# Editing an antibody Fv against an Aeropyrum camini thioredoxin

The target was thiol-disulfide isomerase and thioredoxin from *Aeropyrum camini*.

Target sequence: MDGRMTKIVTAKDVKDVLRELDSSKKVVIDFWSPYCKPCEIIDKILLQLIESGECKDMTIIKVNAVETPEAILTFSVLGLPTLILYEDGKEKARFYGAKDVEEIKEMLKC

Starting Fv, numbered sequentially along each chain: VH: EVKLVESGGGLVKPGGSLKLSCTASGITLKYSSMSWVRQIPEKRLEWVASIKINGNTYYPDSVKGRFTISRDNVRNILYLQMSSLRSEDTALYYCARLYDKAYWGQGTLVTVSS VL: DIVMTQAAFSNPVTLGTSASISCRSTKSVPSFLGTVFLYWYLQKPGQSPQLLIYQGSKRDSGVPDRFSSSGSGTDFTLRISRVEAEDVGVYYCAQLNVLSDTFGGGTKLEIK

Predicted structure:
């Protein structure tokens, strides 16, 4: 590999998330829904941080909570948006709700 | 095929301690939300502990502070450490995954008696 | 805390007829974006419980379509059409949420 890349994956079920947790060193799980306006803001901030190069070497897994509702129970998600940071298969941080770019950078250790 | 096998039940005096084990095959406990559920024979089911995928644990008030759920992700074993046992803790204890495809073991009997 | 209440016995039914089992909660069963986290488990005589209905109304793999569940908020009903002898057992409703799980007291299906 000529360096690590950041990728964005859309999960179809909980198994897709678990596969990435097992295979990737740094994973951000992004719980969202089409009915969640603040989720759009979070997603735009994540894309901006990736495109600017400020946040790199991670996998972002997008989980549509309408399509995968038992993921809410599995990952103990209380509401949307929720971001969860995993490193080496272990949860390191999470936060819920509307956040600005600086808060997201700090959480993701960018 | 998924299999959950409980062990470690037995007779114990009030105030005593006991550690239950649940050996899992066919599923990976590291990536499962697991629970212990108890049942007095021919009586209701009562949830007593859960451990979520991130390692967080949850208990009802009836056992909080006395019971501890844990898991060994390498050996794929779920545990329930019980202390300060009371007669009302007498029950058949099931190891279970309650959702995201549900599985139940056959249970291990705990009897708390003088 | 949510308390789930069930009658201990169903009304006795004749084989081949329908049975209904009620489950009532003290608070609305948690839902998330239209999905209700209400579950039904069946415990047949001498066996461990097994999942029957998940997410309010979805049948688990291998569960016949004569089993259905309906309801919302605090009132839920499991219906069994064309009851068979193998349906004998205790039916438990449960609410599953992030912080806790709560089972109803169970309803024993009785056949005349």
């Amino acid at each position: 590999m000529d360096g690590r890349m950041t990728k964005i994956v859309t999960a179809k079920d909980v198994k897709d998330v678990l596969r990435e947790l097992d295979s990737s060193k740094k994973v951000v799980i992004d719980f969202w829904s089409p009915y969640c306006k603040p989720c759009e803001i979070i997603d735009k901030i994540l894309l901006q941080l990736i495109e600017s190069g400020e946040c790199k070497d991670m996998t972002i897994i997008k989980v549509n909570a309408v399509e995968t509702p038992e993921a809410i129970l599995t990952f103990s998600v209380l509401g949307l948006p929720t971001l969860i940071l995993y490193e080496d298969g272990k949860e390191k941080a999470r936060f819920y709700g509307a956040k600005d770019v600086e808060e997201i950078k700090e959480m993701l250790k960018c | 095929e998924v299999k959950l096998v409980e062990s470690g039940g037995g007779l114990v005096k009030p105030g005593g301690s006991l550690k239950l084990s649940c050996t899992a095959s066919g599923i990976t406990l590291k990536y499962s939300s697991m629970s212990w559920v108890r049942q007095i024979p021919e009586k209701r089911l009562e949830w007593v502990a859960s451990i979520k995928i991130n390692g967080n644990t949850y208990y009802p008030d009836s056992v909080k502070g006395r019971f501890t759920i844990s898991r060994d992700n390498v050996r794929n074993i779920l545990y329930l450490q019980m202390s300060s046992l009371r007669s009302e803790d007498t029950a058949l204890y099931y190891c279970a995954r309650l959702y995201d495809k549900a599985y139940w073991g056959q249970g291990t009997l705990v009897t708390v008696s003088s | 805390d949510i308390v789930m209440t069930q009658a201990a016995f169903s009304n006795p039914v004749t084989l081949g007829t329908s049975a209904s089992i009620s489950c009532r909660s003290t608070k609305s069963v948690p839902s998330f974006l239209g999905t209700v986290f209400l579950y039904w488990y069946l415990q047949k005589p001498g066996q461990s419980p097994q999942l029957l209905i998940y997410q309010g109304s979805k049948r688990d793999s291998g569960v016949p379509d004569r089993f259905s569940s309906s309801g919302s908020g605090t009132d839920f009903t499991l219906r069994i059409s064309r009851v068979e002898a193998e349906d004998v057992g205790v039916y438990y409703c449960a609410q599953l949420n992030v912080l806790s799980d709560t089972f109803g007291g169970g309803t024993k299906l009785e056949i005349k």

All structures and binding outcomes were computed, not measured.

## Trial 1

Predicted binding for heavy-chain N54D+Y99M with light-chain Y54K was weaker than for the baseline, the starting Fv. Heavy-chain N54 had hydrogen-bonded to target E91, whereas aspartate set like charges together. Heavy-chain M99 still packed against target E70 and L73 but lacked tyrosine's hydrogen bond to the L73 backbone. Light-chain framework position 54 only grazed target E70 either way. Either lost bond could have mattered.

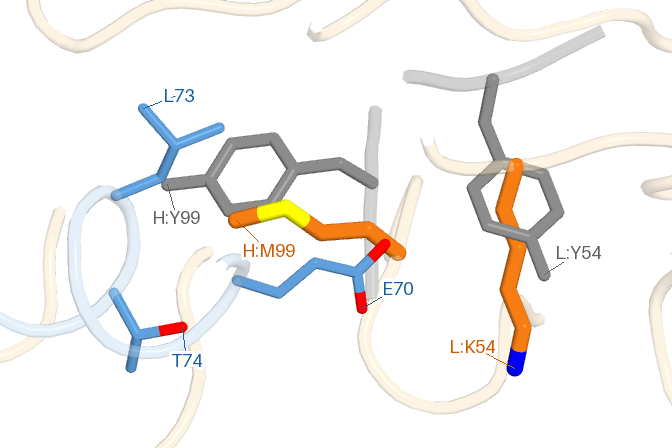
Heavy-chain Y99M and light-chain Y54K, old side chains gray and new orange, with target E70, L73 and T74 in blue. In every panel, a dashed line is a polar contact in that particular model; only those that persist from model to model count as bonds in the text.

## Trial 2

The variant with heavy-chain Y31R and light-chain P30Y+L33F was a stronger predicted binder than the baseline, and replaced it. In CDR-H1, R31 kept tyrosine's packing against target L18 and L21, turned a hydrogen bond with D22 into a salt bridge, and bonded to the G89 backbone. Arginine's long stem and charged tip plausibly suited leucines bordered by an acid. Light-chain Y30 made only glancing contact, while position 33 shifted from target A65 and V66 to Y35 and L80. No edit could be credited alone.

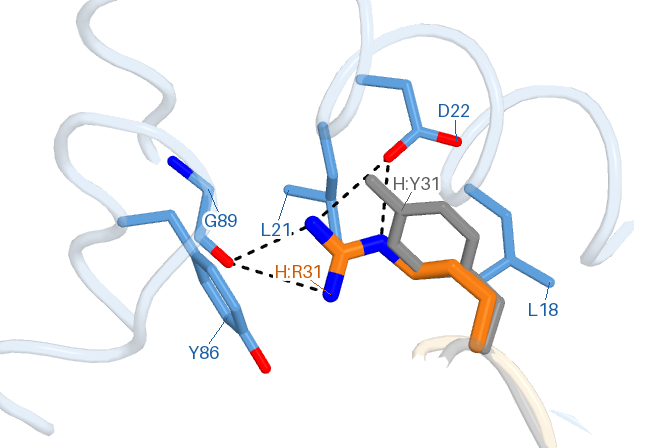
Heavy-chain Y31R with target L18, L21, D22 and G89.

## Trial 3

Relative to the baseline, heavy-chain Y99K+D100H with light-chain F37W was predicted to bind far worse. In CDR-H3, K99 traded tyrosine's contacts with target E70 and L73 for a hydrogen bond to T74. Heavy-chain H100 packed against target E70 but lost the backbone bond to it and the contact with V14. Light-chain W37 added target I72, while heavy-chain N54 lost its bond to E91. Disruption of CDR-H3 may have outweighed the added packing.

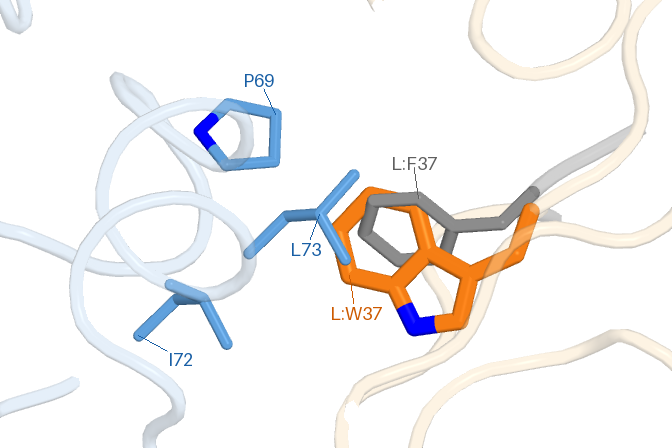
Light-chain F37W with target P69, I72 and L73.

## Trial 4

Once light-chain F33A was made, the modelled interaction was strengthened, and this variant became the baseline. The CDR-L1 phenylalanine had rested against target Y35 and L80; alanine sat against A65 instead. A small side chain may have let the loop settle more comfortably than a ring did.

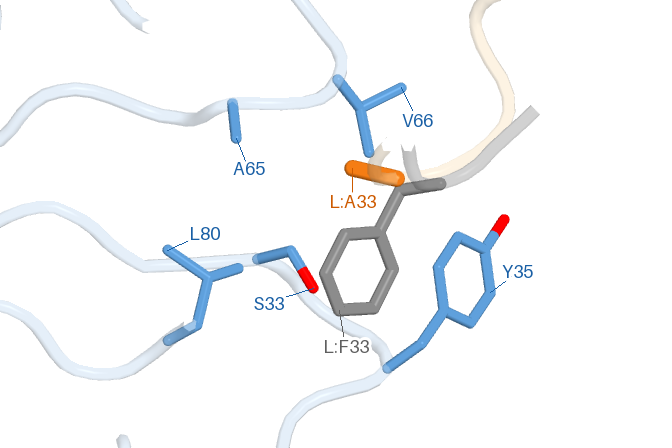
Light-chain F33A with target Y35, A65 and L80.

## Trial 5

Computed binding for heavy-chain K52R+Y58W with light-chain Y54F seemed level with the baseline, which was kept. In CDR-H2, R52 gained a hydrogen bond to the target L73 backbone as heavy-chain Y99 lost its own. Elsewhere, bonds formed to target T74 and S76 while CDR-H3 lost contacts with E70, so the changes may have cancelled. The other edited positions were marginal before and after.

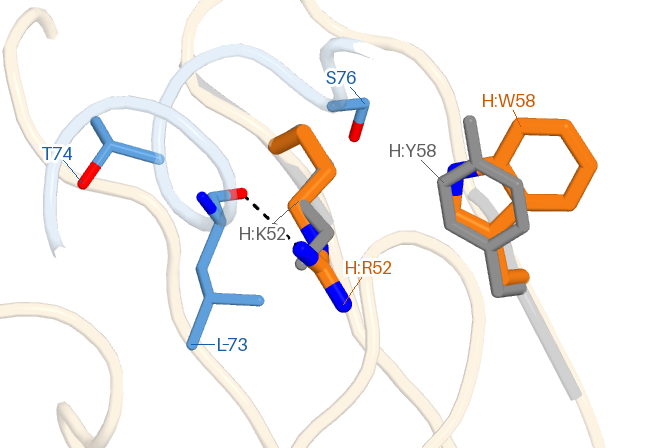
Heavy-chain K52R+Y58W with target L73, T74 and S76.

## Trial 6

The light-chain L99R variant, set against the baseline, was a roughly equivalent predicted binder and was not adopted. Both side chains at this CDR-L3 position only brushed target L78, and the new charge found no partner.

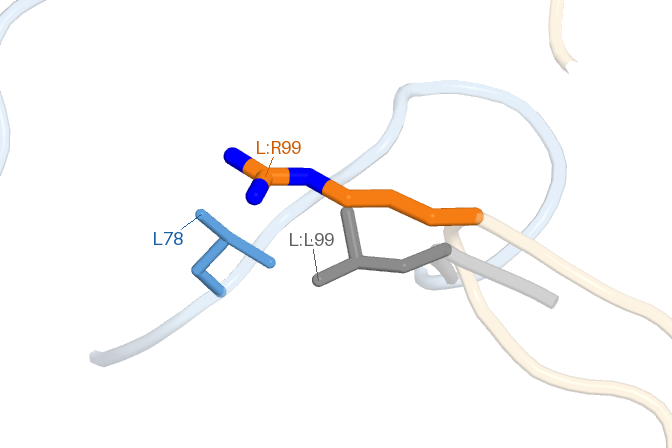
Light-chain L99R with target L78.

## Trial 7

Relative to the baseline, heavy-chain R31D+K52A+D100S was expected to bind far worse. The complex could not be modelled reliably, leaving its contacts unknown. Replacing heavy-chain R31 with an acid would remove the salt bridge to target D22 and might repel it, but that edit was not isolated.

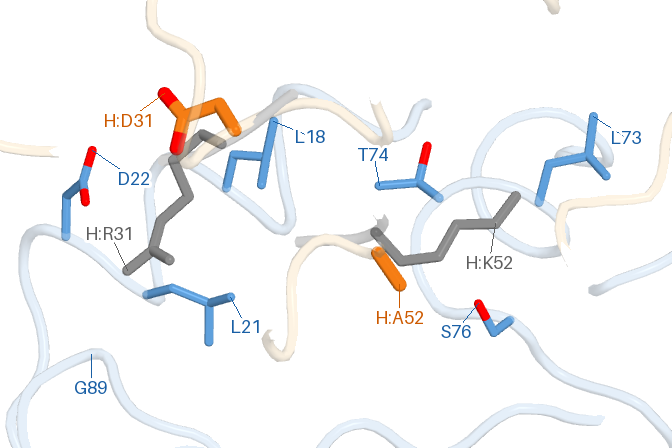
Heavy-chain R31D+K52A with target L18, L21, D22, L73 and T74.

## Trial 8

Once heavy-chain S33D was made, the predicted interaction was undermined. Both CDR-H1 residues only skimmed target L73 and T74, but heavy-chain Y99 lost its bond to the L73 backbone and light-chain V98 left I72. An unpaired charge may have unsettled the interface.

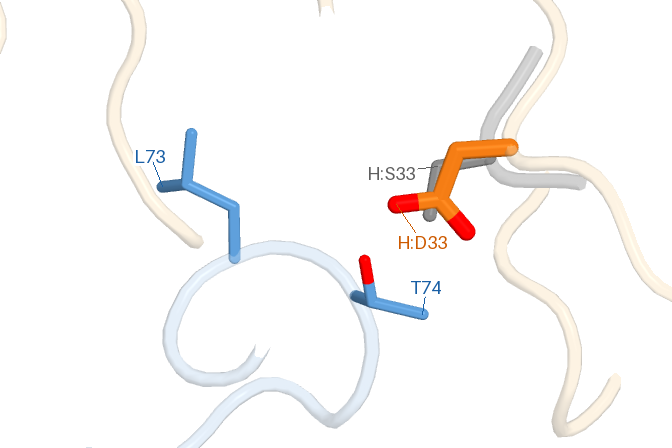
Heavy-chain S33D with target L73 and T74.

## Trial 9

Predicted binding for heavy-chain Y58H seemed level with the baseline, which stood. The CDR-H2 tyrosine had hardly reached target S76, and histidine made no lasting contact, so there was apparently little to lose.

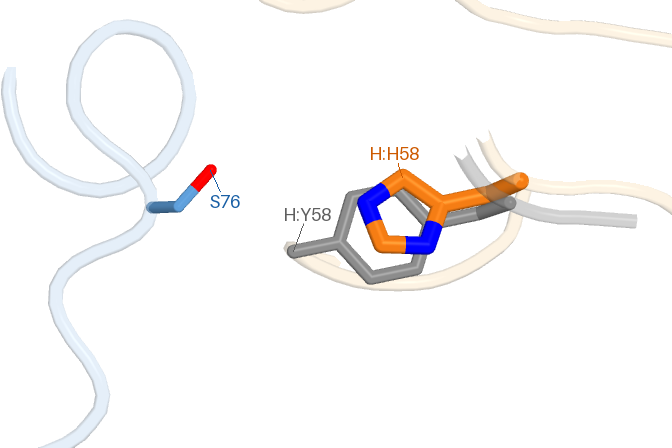
Heavy-chain Y58H with target S76.

## Trial 10

The variant with heavy-chain I53K+Y99N and light-chain F37T was a far weaker predicted binder than the baseline. No dependable binding geometry emerged. Previously, heavy-chain I53 had covered target T74 and F75, heavy-chain Y99 had covered E70 and L73, and light-chain F37 had covered P69 and L73. Making all three more polar probably stripped away important hydrophobic packing.

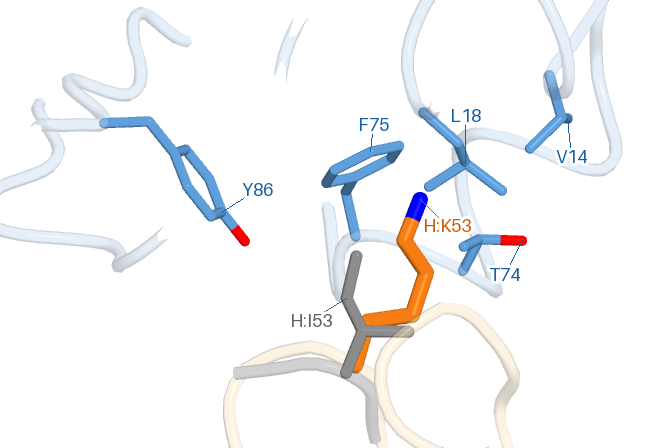
Heavy-chain I53K laid onto the earlier design's pose, with target L18, T74 and F75.

## Trial 11

Relative to the baseline, light-chain F32Y was predicted to bind far worse. This CDR-L1 phenylalanine had nestled among target A65, I72, L78, G79 and L80. Tyrosine hydrogen-bonded to the L80 backbone but lost A65 and L78. The largely nonpolar site seemed to accommodate a hydroxyl poorly, even with a bonding partner available.

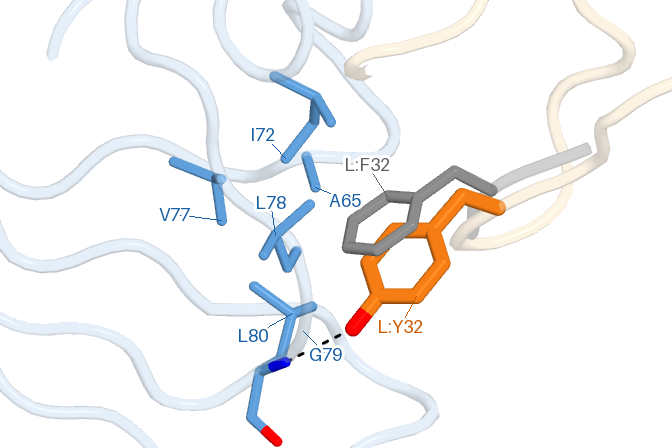
Light-chain F32Y with target A65, I72, L78, G79 and L80.

## Trial 12

Once heavy-chain Y58V was made, the modelled interaction was essentially preserved, and the baseline stayed. Valine gave up only a faint touch on target S76, again suggesting that this position needed no ring.

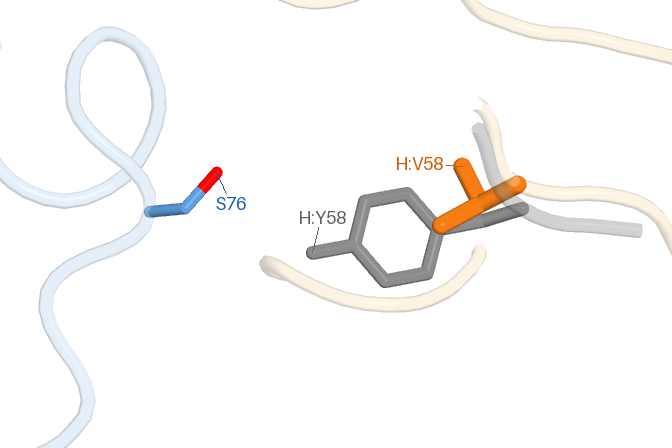
Heavy-chain Y58V with target S76.

## Trial 13

Computed binding strength for light-chain Y39S was lower than for the baseline. The CDR-L1 tyrosine had hydrogen-bonded to target E70, which serine's hydroxyl was presumably too far away to reach. Heavy-chain Y99 and D100 and light-chain Q55 also lost contacts with E70, suggesting that tyrosine helped position this glutamate.

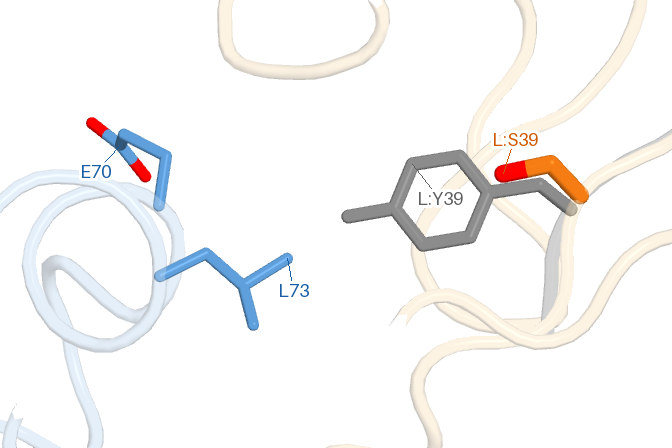
Light-chain Y39S with target E70 and L73.

## Trial 14

The variant with heavy-chain R31G and light-chain Q55E+V98I was a weaker predicted binder than the baseline. Glycine gave up arginine's packing and polar bonds, merely grazing target L18. In CDR-L2, E55 brought negative charge near target E70, which lost its bond to light-chain Y39. In CDR-L3, I98 kept target S76 and L78 but lost I72. Each could have contributed.

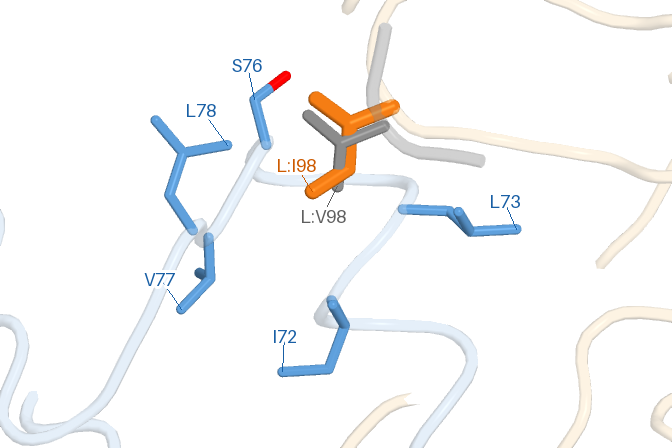
Light-chain V98I with target I72, S76 and L78.

## Trial 15

Relative to the baseline, light-chain F32I+Q55Y+V98F was expected to bind far worse. Light-chain I32 lost target A65 and L78, as tyrosine had, and F98 met target L73 instead of I72, S76 and L78. Light-chain Y55 bonded to the target E70 backbone, but CDR-H3 lost its hydrogen bonds to E70 and L73. The likely problem was shape, since hydrophobic character was retained.

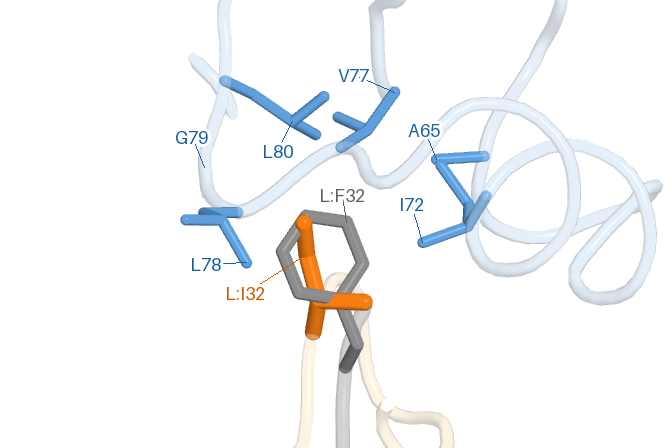
Light-chain F32I with target A65, I72, L78 and L80.

## Trial 16

Once heavy-chain I53F was made, the predicted interaction was weakened. The CDR-H2 ring kept target T74 and F75 and added L18, L21 and Y86, while heavy-chain R31 lost its packing against L21. The larger residue may have crowded a patch that arginine already served.

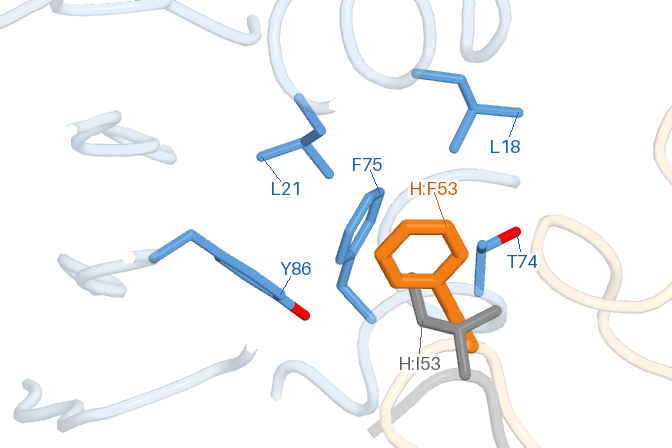
Heavy-chain I53F with target L18, L21, T74, F75 and Y86.

## The resulting design

The best design came from trial 4 and was predicted to bind far better than the start. It carried heavy-chain Y31R and light-chain P30Y+L33A.

Final sequence: VH: EVKLVESGGGLVKPGGSLKLSCTASGITLKRSSMSWVRQIPEKRLEWVASIKINGNTYYPDSVKGRFTISRDNVRNILYLQMSSLRSEDTALYYCARLYDKAYWGQGTLVTVSS VL: DIVMTQAAFSNPVTLGTSASISCRSTKSVYSFAGTVFLYWYLQKPGQSPQLLIYQGSKRDSGVPDRFSSSGSGTDFTLRISRVEAEDVGVYYCAQLNVLSDTFGGGTKLEIK

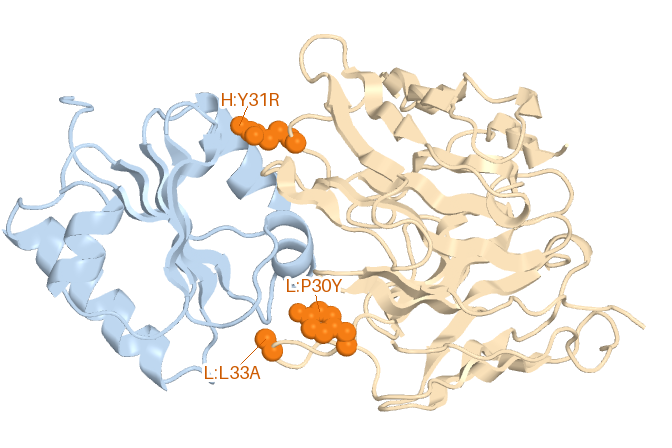
The final complex, target pale blue and binder pale orange, with side chains that differ from the start as orange spheres.

## What the predictions favored

Across the target's nonpolar surface, the predictions favored closely fitting side chains: light-chain F32 among A65, I72 and L78–L80, light-chain F37 and heavy-chain Y99 against L73, light-chain V98 beside L78, and heavy-chain I53 against T74 and F75. Of these, only F32 and I53 were tested alone. Light-chain position 33 did better with alanine than phenylalanine.

The target's acids were best met by positive charge or hydrogen-bond donors: heavy-chain R31 at D22, heavy-chain N54 at E91 and light-chain Y39 at E70, with only the last isolated. Heavy-chain position 58 and light-chain position 99 tolerated the edits tried.

The predictions argued against new acids near those target carboxylates or at heavy-chain position 33, a hydroxyl on light-chain F32, a short residue at light-chain position 39, and a bulky ring at heavy-chain position 53. Extra contacts did not reliably improve predicted binding when they displaced existing ones.